Designing a nanobody against a bacterial diguanylate cyclase

Target, a bacterial diguanylate cyclase: MHGRCFTEISDDIFKISKRNATALSILMVDLDKFKAINDTFGHKVGDDVLVQFATILEQALRKSDVSCRFGGGFVVLLPDTNMEGGLKVSENIREKAEQACMYLNSDLKVKYTVSIGVSQIDFTHELNIDKALQRIDEALYIAKNNGRNQVAVK

Starting nanobody, numbered sequentially along the chain: EVQLVESGGGLVQPGGSLRLSCAASGSISGIFTMAWYRQAPGKGRELVAGITIFGRIFYADSVKGRFTISRDNAKNTLYLQMNSLRPEDTAVYYCAFGRFHSEEEEDASYWGQGTLVTVSS

Predicted starting complex, target first:
Amino acid sequence: MHGRCFTEISDDIFKISKRNATALSILMVDLDKFKAINDTFGHKVGDDVLVQFATILEQALRKSDVSCRFGGGFVVLLPDTNMEGGLKVSENIREKAEQACMYLNSDLKVKYTVSIGVSQIDFTHELNIDKALQRIDEALYIAKNNGRNQVAVK
Amino acid sequence: EVQLVESGGGLVQPGGSLRLSCAASGSISGIFTMAWYRQAPGKGRELVAGITIFGRIFYADSVKGRFTISRDNAKNTLYLQMNSLRPEDTAVYYCAFGRFHSEEEEDASYWGQGTLVTVSS
């Protein structure tokens, strides 16, 4: 549901957060070198990696948080969360992914990392979530360009 | 599955302009990055310009200020407006769509067959 209704849900959360003057943060999470996992191990293993990471992500988020899949990655909305809180959640997600391991059999495992871009919505200057989406896209690019497996802010 | 078809290449004099189009057919669900690459004779393929589904645009330094990338979401078409063309812009231009947050050539998922641009007097 979250992935298919992201636009409607994000608009509602934006409006509620703005009305209540509560902080709203957003992050973009992408599995590092995910195409290489698919090319090396096949799309079934790649799908299993995505399922494992989606579970890690869900367990790291509160019920009020919203996640949506985009391509090989995820966009997450964090209501009632300022930049500091967004960074803490992001680093927790990154660490859990780094520590995770998926076994294909007793002798073969797949490890992966994620890169994350984080931003806080600026209700003073922003009328919807679109500029923030662009900022986390840029932050994620910075995280990847700086060596992946890290969090960047904009 | 996505199929990409480029058009708009041709012969043009230095200082001239061309507009390339890339028509995408099939399901573009999950496509994140849409980009133009080029390959000059005897050279490797290089990024020219790209745009993400969230609107982040990026250009190679060699084309900044002269080329403009855009897209039409309703028609699933990617464009490259090329102005102030130079002989060094001569290359086969390729449209590439990727499902990943990456500007790297190896991370593109789908490629067109290419369209030749020749800049010569």

All structures and outcomes here are computed rather than measured, so real binding may differ.

What happens with H101→N + E103→L in the binder's CDR3?

Result: The variant ranks far worse than the starting design, which remains the parent. Binder H101 lies against target D30, L140 and Y141 and hydrogen-bonds to D137 and K144, while binder E103 rests on target Y141. The variant cannot be placed reliably, so its contacts are unknown and neither mutation can be singled out.

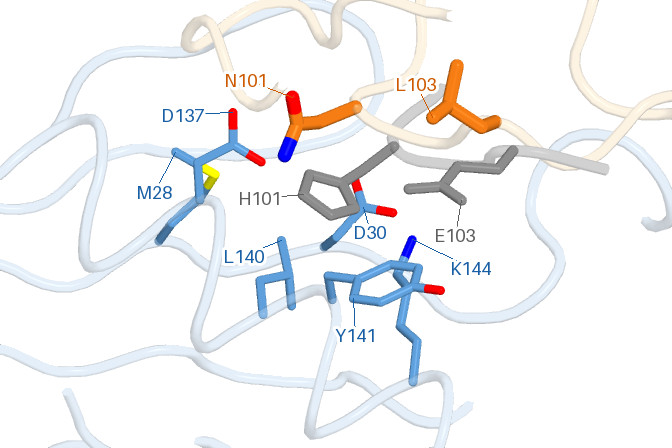
H101→N + E103→L overlaid on the parent's pose, with old side chains gray, new ones orange and target residues, including D137 and Y141, blue. Throughout, dashed lines are the polar contacts of just the one model drawn; only those that persist from model to model count as bonds in the text.

How does R99→Q + F100→H in CDR3 fare?

Result: The pair is predicted to be tolerated, with no gain, and the parent stays. Binder position 99 keeps its hydrogen bond to target G72, which joins two backbones and needs no particular side chain. The more polar histidine at 100 still meets target F34 but loses the phenylalanine's contacts with K35 and G72.

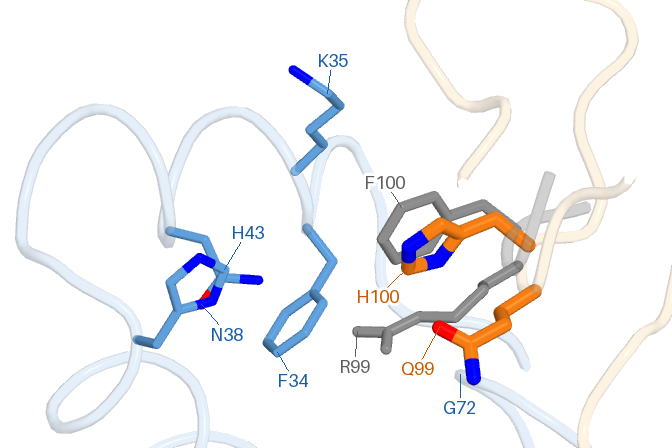
R99→Q + F100→H beside target F34, K35 and G72.

What does G30→S + F54→L + D107→E do across the three CDRs?

Result: The predicted effect is strongly negative, and the variant is dropped. Binder G30 and D107 only graze the target, whereas F54 sits in a hydrophobic patch of target M28, F70, V75 and L133. Leucine may fill that patch less well than a ring, but the variant gives no dependable pose to check this.

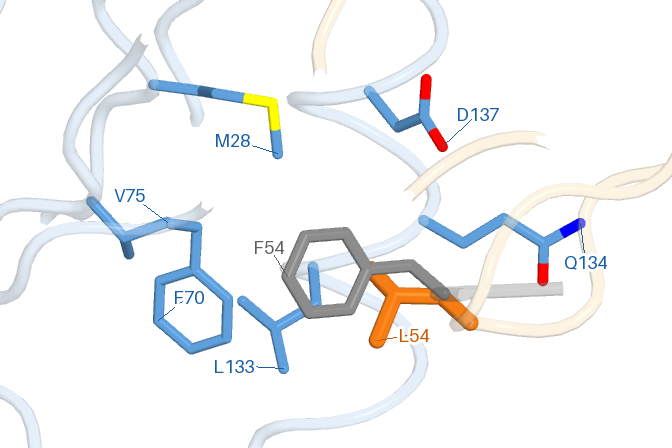
F54→L overlaid on the parent's pose among target M28, F70, V75 and L133.

What about H101→N + E104→D + A108→I in CDR3?

Result: This variant comes out ahead in the prediction and becomes the parent. Binder N101 keeps histidine's hydrogen bonds to target D137 and K144, leaves Y141 and bonds to D30 through its backbone. Binder D104 forms a salt bridge with target R148, where glutamate had no stable partner, and binder F100 gains contact with target D30. The new isoleucine makes no lasting contact. The added polar bonds plausibly help, though no mutation is tested alone.

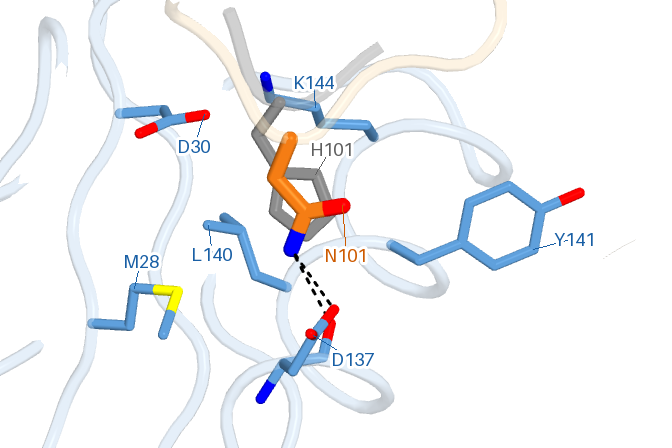
H101→N amid target D30, D137, L140 and K144.

Where does F32→L + R56→F + D107→S, one mutation per CDR, rank?

Result: It ranks far worse and is set aside. In the parent, binder F32 touches target M28 and D137, and binder R56 lies along target D137, E138 and Y141, forming a salt bridge with D137. Binder D107 is marginal. Phenylalanine cannot pair with that acidic stretch of helix, a likely cost, although the variant has no trustworthy pose.

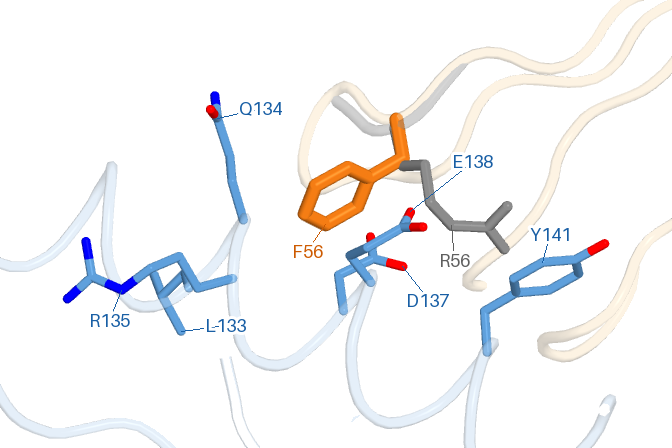
R56→F overlaid on the parent's pose near target D137, E138 and Y141.

What follows from R99→N + F100→S in CDR3?

Result: The modelled interaction gets stronger, and both mutations are carried forward. Binder N99 keeps the backbone bond to target G72 while removing a positive charge close to target R69. Binder S100 gives up the ring's packing against target D30, F34 and G72. Elsewhere, binder E106 and D107 gain salt bridges to target R148, while binder N101 loses its backbone bond to target K144 and binder E103 leaves target Y141. Since R99→Q + F100→H also removed the charge, without benefit on an earlier parent, the loop's new ties to R148 may be part of the explanation.

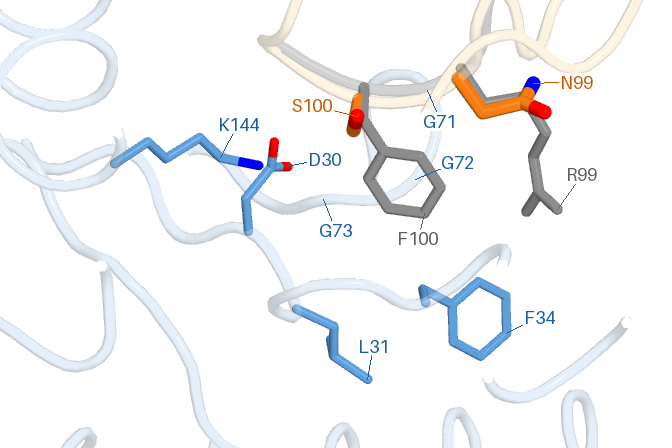
R99→N + F100→S near target D30, F34, G72 and K144.

How does S29→G + F58→N, in CDR1 and CDR2, compare?

Result: It is predicted to be advantageous and becomes the parent. Binder F58 only brushes target Y141, whereas the amide of N58 hydrogen-bonds to it. Binder position 29 has no stable contact either way, though glycine could act through loop shape. Binder F32 also reaches target F70, binder N101 bonds to target K144, and binder E103 returns to target Y141.

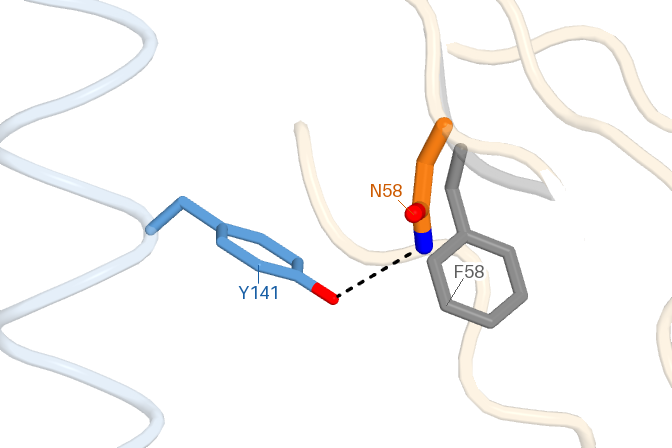
F58→N next to target Y141.

What is the effect of I53→L + R56→H in CDR2?

Result: The variant falls far behind in the prediction and is not kept. Binder L53 still touches target F70. Binder H56 stays against target D137, E138 and Y141 and adds a backbone hydrogen bond to D137, but the salt bridge is gone. Histidine is shorter than arginine and mostly neutral, so, as with R56→F, losing the charge may be the cause.

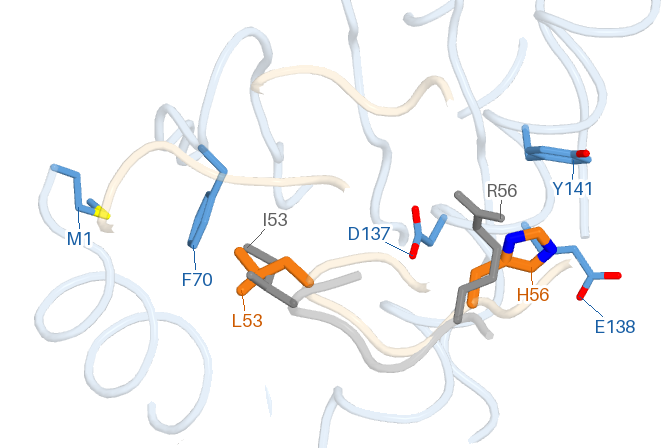
I53→L + R56→H with target F70, D137, E138 and Y141.

What comes of F32→L + F54→D in CDR1 and CDR2?

Result: The pair is predicted to be very damaging, so the parent stands. Both binder rings contact target M28, F70 and D137, and F54 also reaches V75 and L133. No reliable pose emerges, but aspartate would put a negative charge in a greasy patch beside the already acidic D137, probably a poor match.

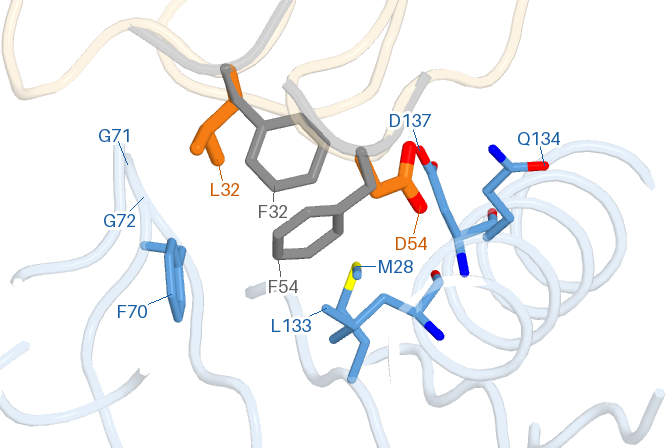
F32→L + F54→D overlaid on the parent's pose by target M28, F70, L133 and D137.

How does the ranking respond to G98→S + E106→D + S109→D in CDR3?

Result: It is about unchanged, and the parent is retained. Binder position 98 has no stable contact, and 106 and 109 only skim target K35 before and after. Binder N101 loses its hydrogen bond to target K144 without an evident net cost.

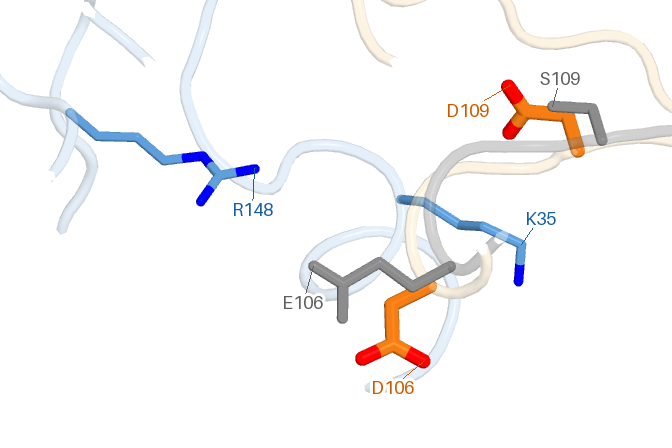
E106→D + S109→D near target K35 and R148.

What does E103→L + E106→D in CDR3 bring?

Result: The modelled interaction gets much weaker, and the variant is discarded. Binder L103 does not hold glutamate's contact with target Y141, while binder D106 stays peripheral. Binder N101 picks up target M28, but binder F32 loses target M28, F70 and D137, suggesting a disturbance that spreads to CDR1.

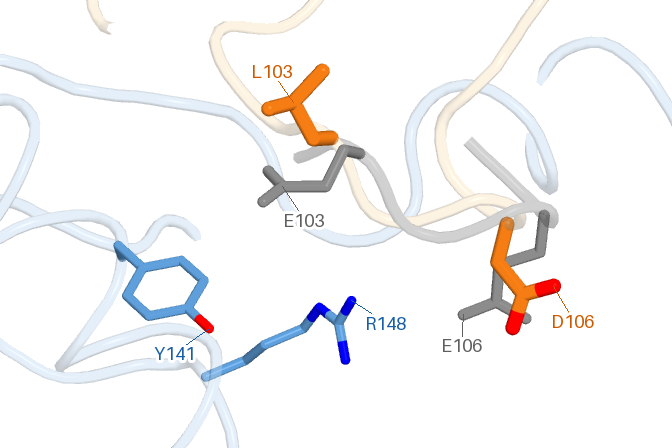
E103→L + E106→D with target Y141 and R148.

And E103→L + S109→D in the same loop?

Result: This ranks far worse too, leaving the parent in place. Binder position 109 still just grazes target K35. Again binder L103 loses target Y141 and binder F32 loses its packing, which points to the shared mutation, E103→L.

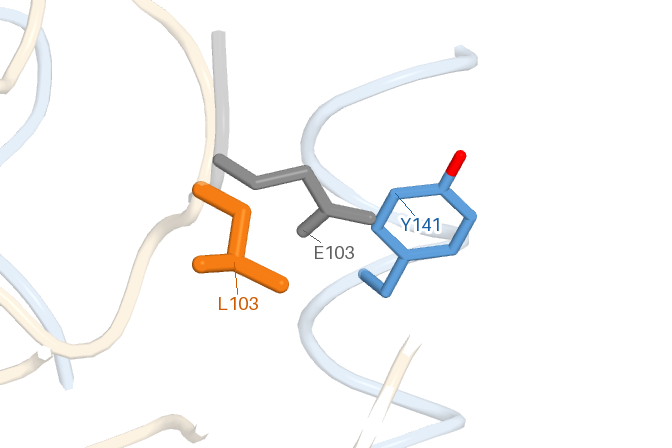
E103→L beside target Y141.

How does S100→H + E103→L in CDR3 turn out?

Result: The predicted effect is sharply negative, and neither mutation is kept. In the parent, binder S100 lightly touches target D30 and K144, and binder E103 leans on target Y141. The variant's placement is too uncertain to read contacts from. Histidine at 100 was tolerated in an earlier pairing, making leucine the likelier cause.

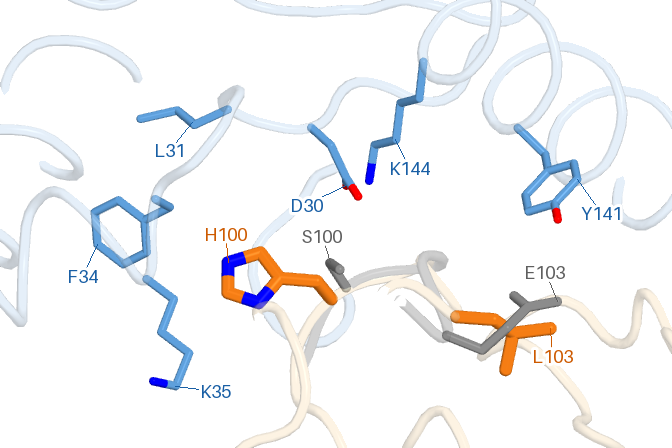
S100→H + E103→L overlaid on the parent's pose near target D30, Y141 and K144.

What happens with F32→L + F54→M in CDR1 and CDR2?

Result: The variant comes out behind in the prediction, and the parent stays. Binder L32 touches target F70 and G71 but loses M28 and D137. Binder M54 keeps most of the ring's partners except target V75, and binder E103 slips off target Y141. The setback is smaller than with F32→L + F54→D, consistent with position 54 needing a hydrophobic side chain.

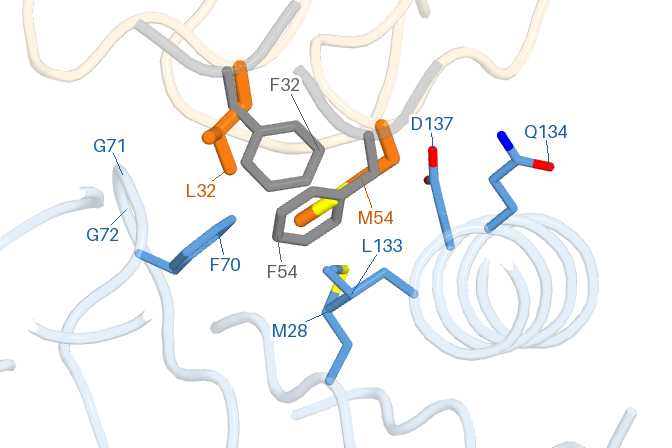
F32→L + F54→M among target M28, F70, G71, L133 and D137.

Where does E103→L + E106→D + S109→D in CDR3 land?

Result: It is predicted to be highly damaging and is dropped. Both aspartates remain at the fringe near target K35, with binder D109 also brushing target N38. Once more, binder position 103 loses target Y141 and binder F32 loses its packing. The same aspartates were tolerated alongside G98→S, which again implicates leucine, though the contacts do not show how its effect reaches CDR1.

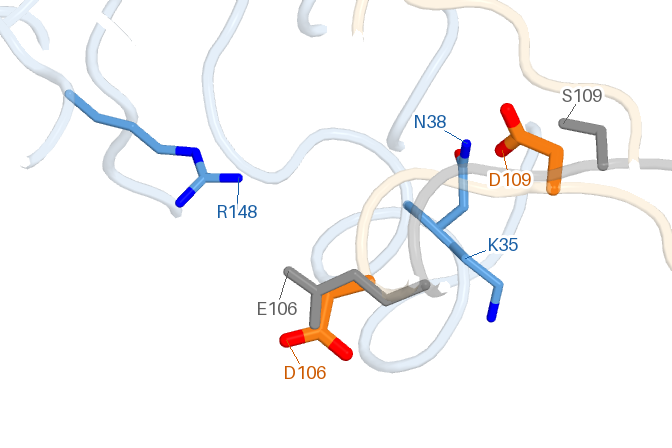
E106→D + S109→D by target K35, N38 and R148.

What does I28→T + E106→D, in CDR1 and CDR3, do?

Result: It ranks about level with the parent, which is kept. Binder position 28 has no lasting contact in either form, and 106 remains marginal. Binder E103 loses target Y141 here without a clear penalty, so that contact alone probably does not explain the E103→L results.

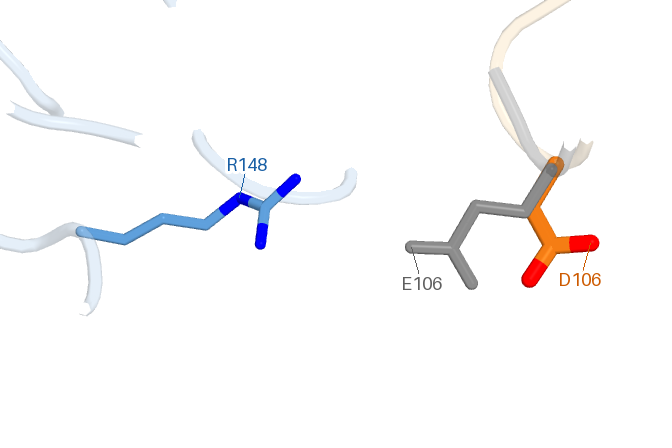
E106→D near target R148.

The best design overall is the variant made with S29→G + F58→N, which also carries H101→N + E104→D + A108→I and R99→N + F100→S. It ranks far better than the start, and its interface is predicted with confidence.

Final nanobody: EVQLVESGGGLVQPGGSLRLSCAASGSIGGIFTMAWYRQAPGKGRELVAGITIFGRINYADSVKGRFTISRDNAKNTLYLQMNSLRPEDTAVYYCAFGNSNSEDEEDISYWGQGTLVTVSS

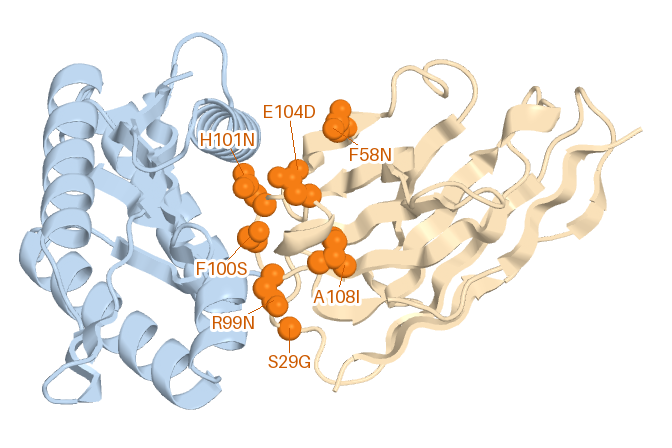
The whole final complex, with the target pale blue, the binder pale orange and side chains that differ from the start as orange spheres.

What does this target want from a binder?

The predictions favor hydrophobic cover for the patch around target M28, F70, V75 and L133, supplied by binder F32, I53 and F54, with aromatic rings at 32 and 54. Around target D137, they favor a positive arginine at binder 56 and hydrogen bonds from T52 and N101. Polar contacts complete the modelled interface: binder N58 with target Y141, the backbone of binder 99 with target G72, and acidic binder D104 and D107 with target R148. A small serine suffices at binder 100, and positions 28, 98, 106 and 109 can accept the changes tried.

The predictions disfavor variants that replace the rings at 32 and 54, especially with a charge at 54, that remove the charge at 56, or that put leucine in place of E103. These mutations were always made alongside others, so each preference is an inference.